Mutating a minibinder against a DinB-like protein

The target is a DinB-like domain-containing protein from Flavobacteriaceae.

Target sequence: MNKLIDKLIESFEGTPWFGDALMIKLNMLDYKLVNETLVNSNNSIAIIVQHIINWRIFVLEKLEGNQFFDIEMNSKNDWTKITIQNKKEWDELLNKLTSTQNKLIKTLKTQNNDKLLKNMVSGRTYNFEYLIEGIIQHDIYHLGQIGLLYAQLKQ

Starting binder sequence: GHEEVLRQIAAIFNRLGKVYKKSGEEYIRKAAAAINEKINDANIEYAESEPDSDEQEAALEALEGLRDELQDVLDDAEEALQ

Backbone model:
């Protein structure tokens, strides 16, 4: 459990070797660009951040025993079409991301039990270890994607 | 495995972002965008595949190839800046 928690923290706000952590990138960027997409791109930075939040909420709901909560692939609960209209809305989204991360880390620390990791996720064919590893992998990918997308939009 | 390949991809994205900021070359943007779409598709296939299935291994192999393609784009871009 502790190794997974450390990886979640590292890519979120730590000093990973492969680039700046997620919150470092998100706090440094110009919020006026977060709705923009490149030609043939499906998702803006804002939509990617909401997608990261959605999957953290999935983990939290499943850890809290909600058997009926689910995310259908490509649904509104997976990819939520949002538009950031002003800096306040951007700050609120980042606050939601941070509060969701803090709740996830607290829940995993409180339930810090290797038996939990072997429990199957309700409605899925995998256990919580596989799910949390998937969140870490998902964060690493989107961290790189956000960095590249922002660099291209800033030009 | 999968996590390590994604770390390598993230590192390449980070360096491409820096090179693109210096050069602004459109071919970097086009090539990176095209490869990233395929990376998205391969990651979805990986996530939807049963653990340790042939399908999951094929998705990982696709990601490894796409990482190498992305590294080639980065190498060309860095050479052009020299």
């Amino acid at each position: 459990m502790n190794k997974l928690i450390d990886k979640l923290i590292e890519s979120f706000e730590g000093t990973p070797w492969f680039g700046d952590a997620l919150m470092i990138k998100l706090n440094m960027l110009d919020y006026k660009l977060v709705n923009e997409t490149l030609v043939n791109s499906n998702n803006s930075i804002a939509i990617i951040v909401q997608h990261i939040i959605n999957w953290r909420i999935f983990v939290l709901e499943k850890l809290e025993g909600n058997q009926f909560f689910d995310i259908e692939m490509n649904s509104k609960n997976d990819w939520t079409k949002i538009t950031i209209q002003n800096k306040k809305e951007w700050d609120e989204l980042l606050n939601k991301l941070t509060s969701t991360q803090n709740k996830l880390i607290k829940t995993l620390k409180t339930q810090n039990n290797d038996k939990l990791l072997k429990n199957m996720v309700s409605g899925r064919t995998y256990n919580f270890e596989y799910l949390i590893e998937g969140i870490i992998q998902h964060d690493i990918y989107h961290l790189g994607q956000i960095g590249l997308l922002y660099a291209q939009l800033k030009q | 495995g999968h996590e390590e390949v994604l770390r390598q991809i993230a590192a390449i994205f980070n360096r491409l972002g820096k090179v693109y900021k210096k050069s602004g070359e459109e071919y970097i943007r086009k090539a990176a965008a095209a490869i990233n779409e395929k990376i998205n598709d391969a990651n979805i296939e990986y996530a939807e595949s049963e653990p340790d299935s042939d399908e999951q291994e094929a998705a990982l192999e696709a990601l490894e190839g796409l990482r190498d393609e992305l590294q080639d784009v980065l190498d060309d871009a860095e050479e052009a800046l020299q």

The structures and binding effects described here may be plausible, but all are computed, not measured.

What is the expected effect of the binder mutations H2Y/G24Y/N36Q? They are expected to diminish binding greatly, so the starting design remains the baseline, the best design so far. In that design, H2 hydrogen-bonds to the target's Q137, N36 hydrogen-bonds to the target's Y141, and loop residue G24 grazes the target's Q155. The candidate cannot be placed reliably on the target, so no new contacts explain the loss.

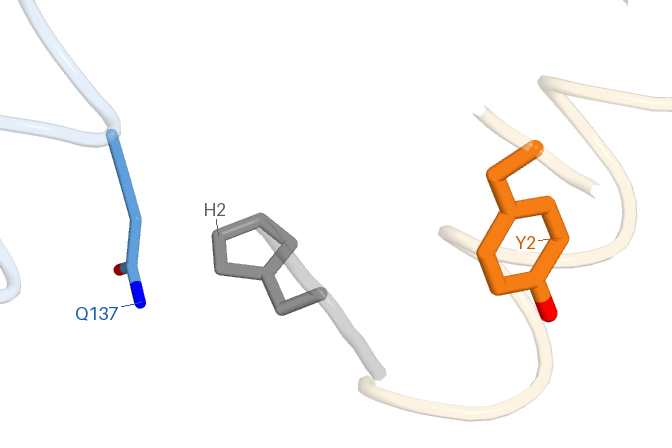
H2Y beside the target's Q137, with the candidate laid onto the earlier pose, the old side chain gray, the new one orange and target residues blue. In every panel, a dashed line is a polar contact in that particular model; the text counts only contacts that most of the models share.

Might Y20F/N36Q/A47Q be expected to bind more poorly? No, it should bind better, and it becomes the baseline. In the binder's first helix, F20 gives up tyrosine's packing against the target's A151 and Q155, keeps Q152 and a backbone hydrogen bond to Q155, and gains L148. In the second helix, Q36 trades its bond to the target's Y141 for one to the backbone of Q145 and also meets L148, while Q47 makes only faint contact. Better cover for that hydrophobic leucine may account for the gain, though no single mutation can be credited.

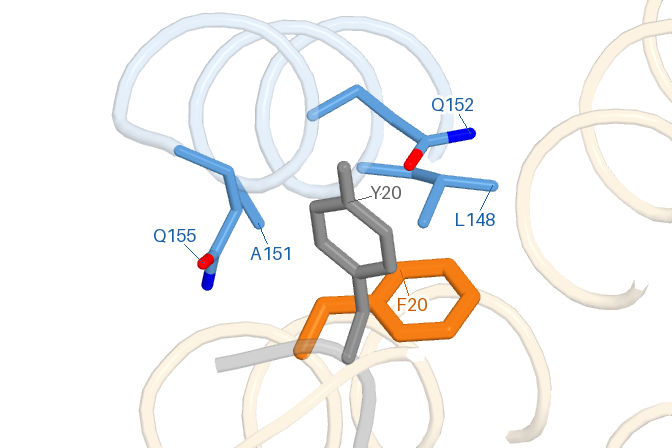
Y20F with the target's L148, A151, Q152 and Q155.

After E3Q/R29N/N43S, does the modelled binder attach better? No, it attaches far less well. Binder position 3 exchanges its salt bridge with the target's K7 for neutral hydrogen bonds to K7 and E133. The long R29 hydrogen-bonds to the target's Q152 and Q155, whereas the short N29 only brushes Q152, and S43 loses a marginal contact with Y141. Lost charge and lost reach are both plausible causes.

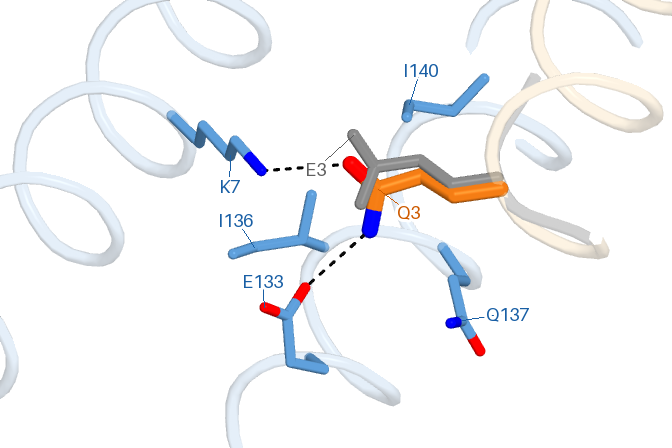
E3Q with the target's K7, E133, I136, Q137 and I140.

Can H2W/A10L/E50T out-bind the baseline in the prediction? No, it falls far short. The bulky W2 leaves the target's Q137 for G134 and H138, and T50, in a binder loop, loses glutamate's hydrogen bond to the target's T125. L10 adds the target's I140 to its contact with F18, but the binder's R7 comes away from F18. Larger side chains may be disturbing how the first helix sits.

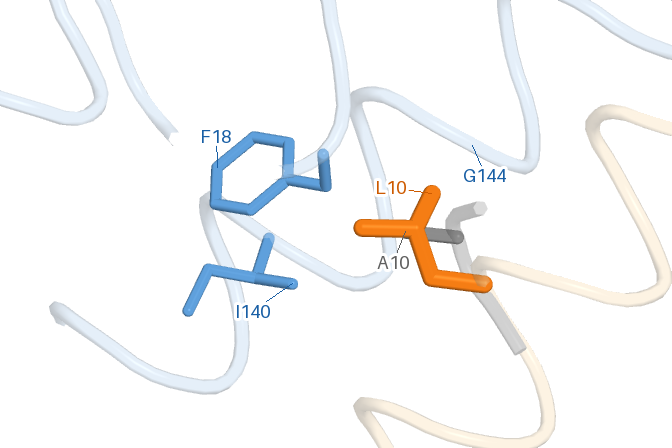
A10L with the target's F18, I140 and G144.

What is A32E/N40K expected to do to binding? It is expected to weaken it sharply. Both positions lie in the binder's second helix, where A32 skims the target's Q152 and N40 rests against Y141. The candidate yields no trustworthy complex, so it is only a guess that these longer, charged side chains fit poorly.

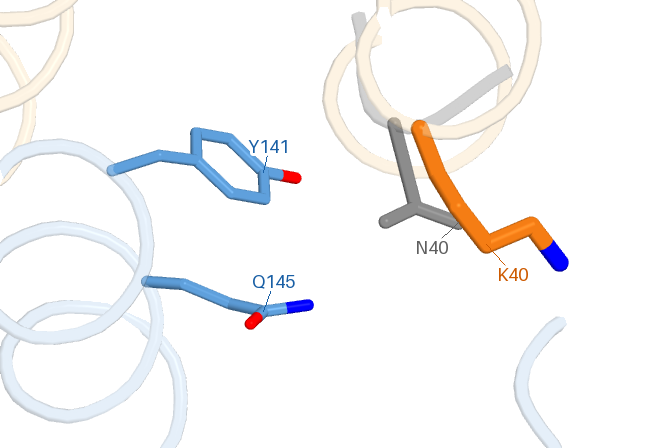
N40K near the target's Y141 and Q145, with the candidate laid onto the earlier pose.

Might Q56W bind the target more poorly? Yes, much poorer binding is expected. Q56, in the binder's third helix, hydrogen-bonds to the target's Y130, while tryptophan hardly reaches it. With only one mutation in play, this suggests that a flexible polar partner suits this tyrosine better than a large aromatic ring.

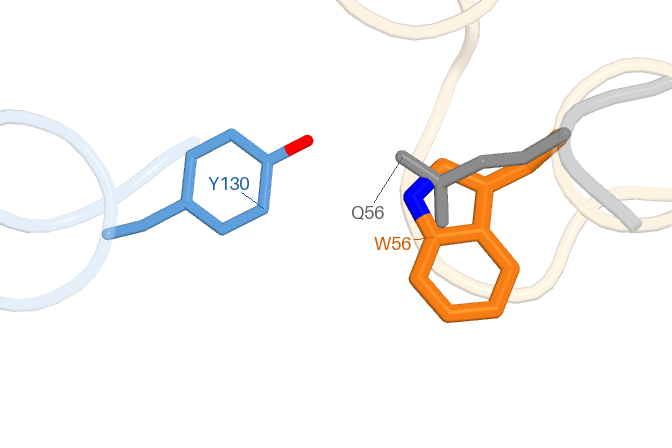
Q56W with the target's Y130.

Is the binder predicted to attach better after R7K/A10G/N40L? No, it attaches much less well, and no dependable pose emerges. In the baseline, the binder's R7 lies against the target's W17, F18 and I140, A10 against F18, and N40 against Y141. Glycine removes a packing methyl group and tends to destabilize helices, and leucine has no polar group to offer a tyrosine hydroxyl, but neither explanation is isolated here.

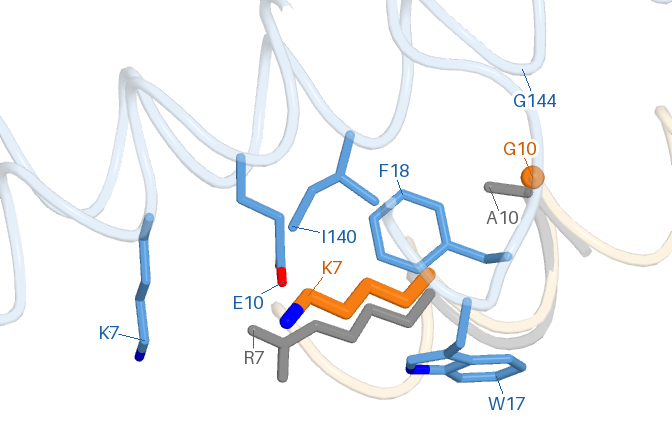
R7K and A10G with the target's K7, E10, W17, F18, I140 and G144, the candidate laid onto the earlier pose.

Can the modelled E3P/Q36D candidate out-bind the baseline? No, it trails by a wide margin. P3 keeps contact with the target's Q137 but loses I140 and the salt bridge to K7. The shorter D36 hydrogen-bonds to the target's Y141 in place of reaching Q145 and L148. The binder's R29 and E50 also lose their bonds to Q152 and T125, so the damage seems to spread across the interface.

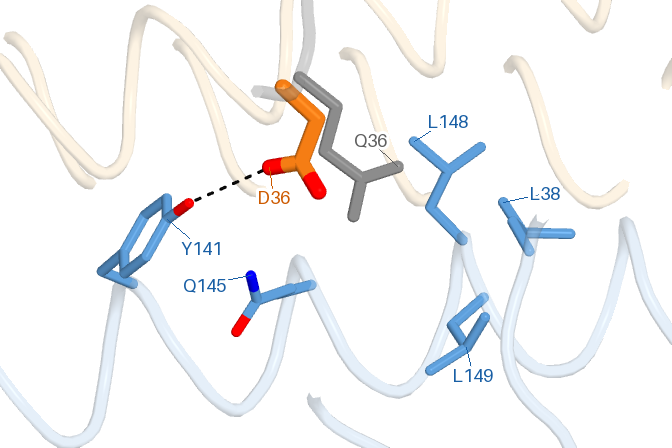
Q36D with the target's L38, Y141, Q145, L148 and L149.

What effect is expected from E3D/Q8H/P51V? Binding is expected to drop steeply. D3 retains the negative charge but forms no salt bridge with the target's K7, presumably because it is too short. H8 loses a faint contact with the target's W17, while V51 touches Y130 as proline does. The binder's R7 also leaves W17, and A10 and A11 leave F18, suggesting that the first helix loosens from this aromatic loop.

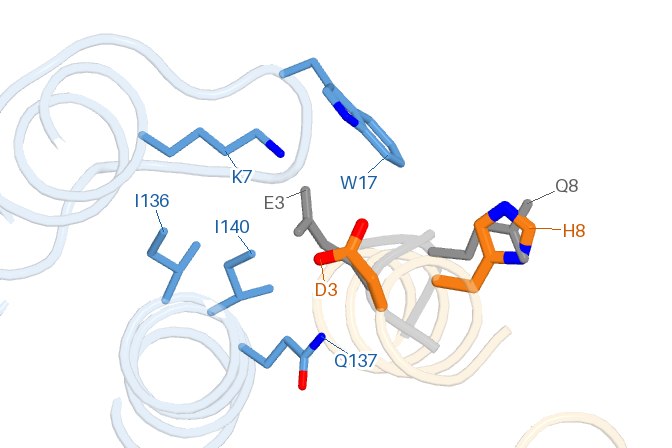
E3D and Q8H with the target's K7, W17, I136, Q137 and I140.

Might A10I/F20M be expected to bind less well? Yes, it should bind far less well. I10 extends from the target's F18 to I140, Y141 and G144, but the binder's F13, a turn further along the helix, loses Y141 and Q145. M20 also lacks phenylalanine's contact with the target's L148. The isoleucine may crowd out its neighbour, so extra contacts at one position need not improve the whole.

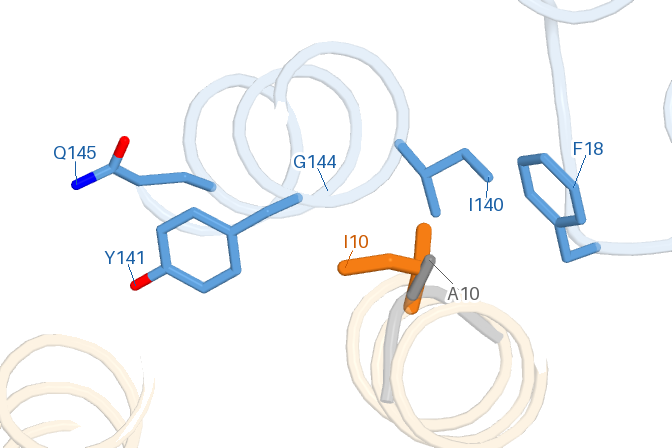
A10I with the target's F18, I140, Y141, G144 and Q145.

After A11V, is the binder predicted to attach better? No, it attaches less well. Alanine nestles against both W17 and F18 of the target, while valine keeps only W17. New contacts appear elsewhere, but the binder's E3 loses its salt bridge and H2 its packing against Q137. The branched side chain probably nudges the helix out of place.

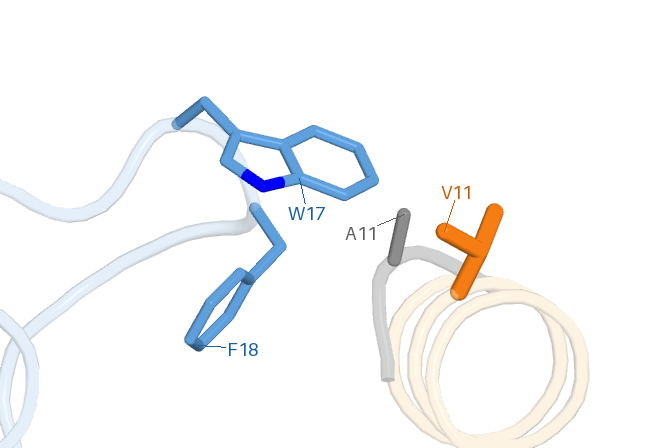
A11V with the target's W17 and F18.

Can P51V alone out-bind the baseline? No, it is predicted to fall short. Both side chains lie against the target's Y130, but the neighbouring binder residue E50 loses its hydrogen bond to T125, and R29 its bond to Q152. Proline's rigidity may hold this loop in a useful shape. The loss is smaller than with E3D/Q8H/P51V, suggesting that one or both of the other mutations add harm there.

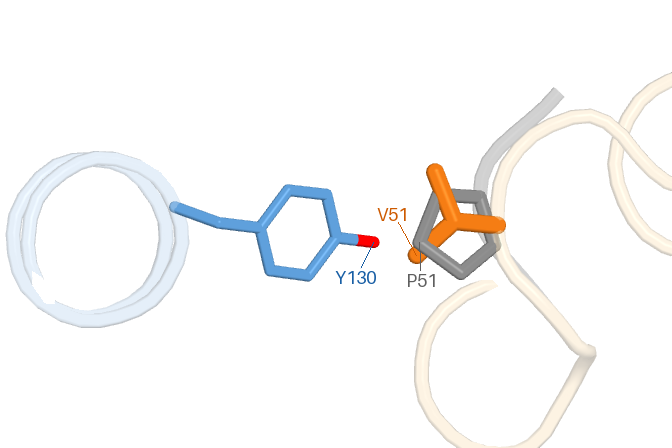
P51V with the target's Y130.

What is the expected effect of H2Y on its own? It is expected to enhance binding, and it joins the baseline. Tyrosine still rests on the target's Q137 but drops histidine's hydrogen bond, and the binder's E3 loses some packing against the target's K7. These contacts do not explain the improvement. H2Y and N36Q have now each appeared in an improved design, which casts suspicion on G24Y in the first candidate.

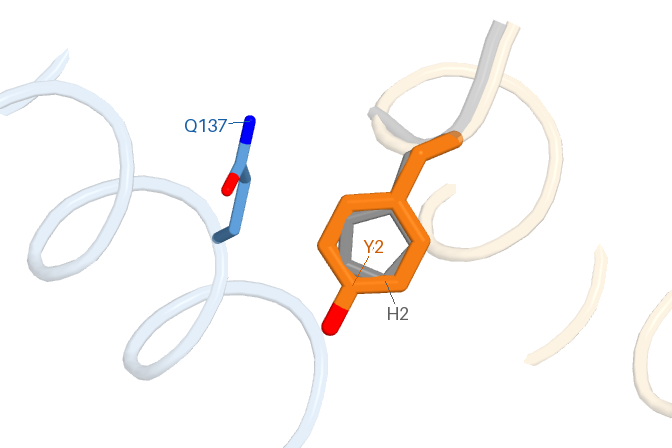
H2Y with the target's Q137.

Might A32Q be expected to bind more poorly? Yes, far poorer binding is expected. The binder adopts a different pose, in which position 32 leaves the target's Q152 to hydrogen-bond with Q67 and lie against F68. Together with the A32E/N40K result, this hints that the original arrangement has little room for a longer side chain here.

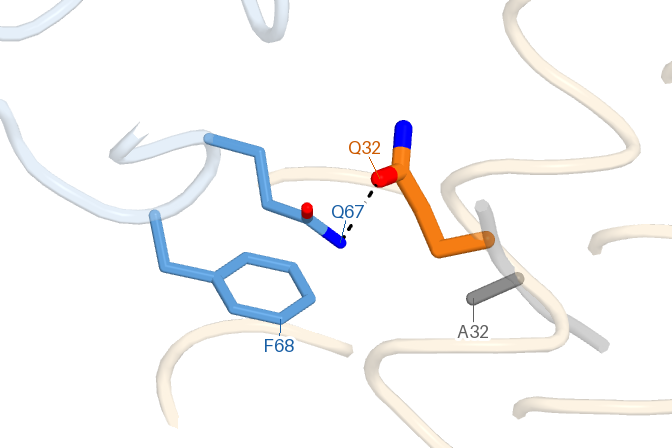
A32Q with the target's Q67 and F68, the old binder laid onto the new pose.

Does the modelled binder attach better after G24Y alone? No, it attaches far less well. Neither residue makes lasting contact with the target, yet the binder's L16 loses the target's L148, and R29 and E50 lose their bonds to Q152 and T125. The effect is probably indirect: glycine allows backbone angles that tyrosine resists, and the loop between the first two helices may need them. This could also explain the first candidate.

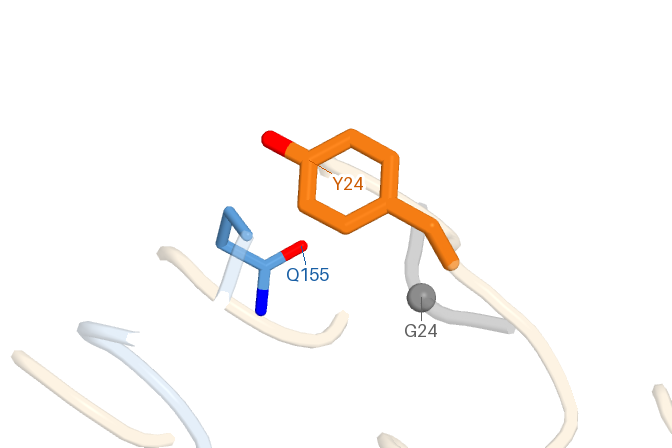
G24Y with the target's Q155.

Can L6I/N40D out-bind the baseline? Yes, it is predicted to do so by a large margin, and it becomes the new baseline. I6 keeps the target's Q137 and Y141 and adds the hydrophobic I140. D40 retains asparagine's hydrogen bonding to Y141, packs against it and gains a bond to Q145. The binder's R7 and Q36 also gain bonds to Q137 and Q152, although E3 leaves I140 and approaches the like-charged E133. A snugger fit around the target's Y141 is a likely reason, but the two mutations cannot be separated.

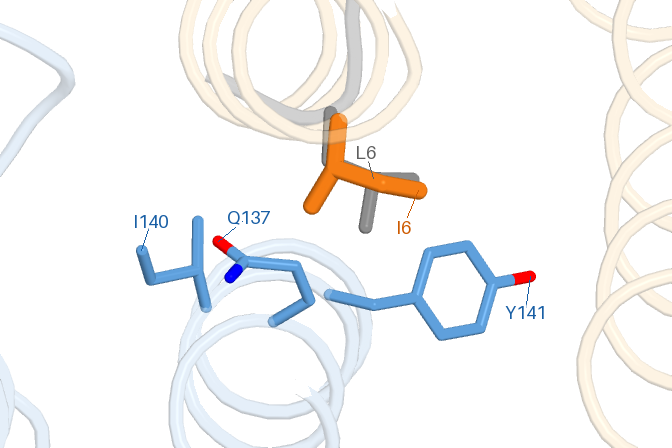
L6I with the target's Q137, I140 and Y141.

What is E3M/R7K/I39L expected to do to binding? It is expected to have about no effect, and the baseline stands. M3 gives up the salt bridge to the target's K7, but escapes the like charge of E133 and packs against I136. The binder's new lysine keeps W17, F18 and I140 while losing the bond to Q137, and L39 only grazes Y141. Gains and losses may cancel. Evidently the salt bridge is dispensable in this setting, and R7K seems less likely to be the main problem in R7K/A10G/N40L.

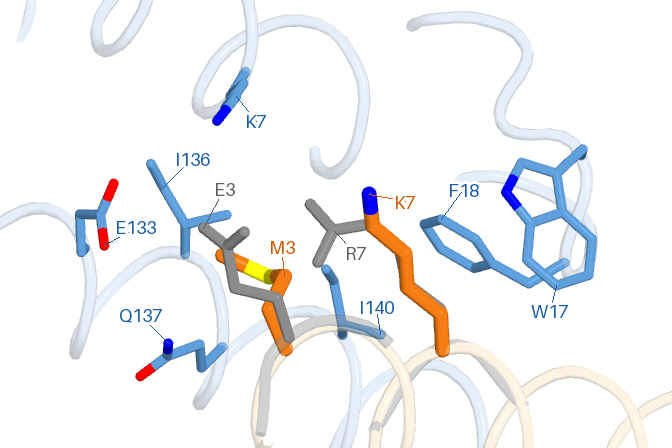
R7K and E3M with the target's K7, W17, F18, E133, I136, Q137 and I140.

The best design overall carries H2Y/L6I/Y20F/N36Q/N40D/A47Q. It has a confidently modelled interface and is predicted to bind far better than the start.

Final binder sequence: GYEEVIRQIAAIFNRLGKVFKKSGEEYIRKAAAAIQEKIDDANIEYQESEPDSDEQEAALEALEGLRDELQDVLDDAEEALQ

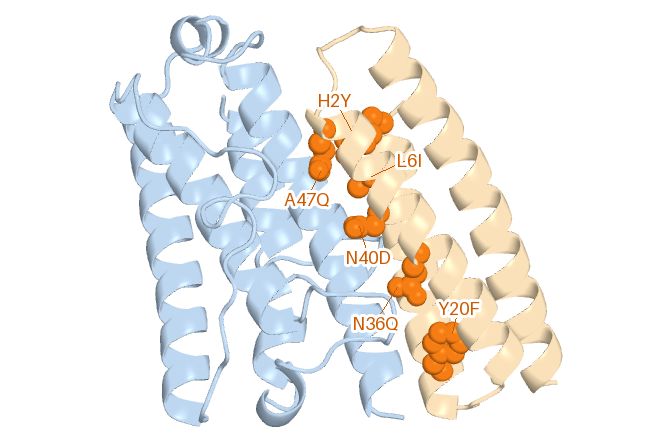
The final complex, with the target pale blue, the binder pale orange and the side chains that differ from the start as orange spheres.

What does this target want from a binder? The predictions favor covering its helical face from Q137 to Q152 with the binder's Y2, I6, F13, L16 and F20, backed by I39. Beside these, a short acidic side chain at binder position 40 hydrogen-bonds to the target's Y141 and Q145, while glutamine at 36 reaches L148 and Q152. Several of these choices are supported only in combination.

Against the target's W17 and F18, the predictions favor alanine at binder positions 10 and 11 and a long basic side chain at 7. At position 3, glutamate serves and methionine appears tolerable, whereas glutamine, aspartate and proline occur only in much poorer candidates. At the edges, they favor keeping R29 near the target's Q155, and E50, P51 and Q56 against T125 and Y130.

The changes to avoid, by these predictions, are added bulk at binder positions 11 and 32 and probably 10, tryptophan at 56, and replacing the loop residues G24 and P51, which seem to matter through the shape they give the binder.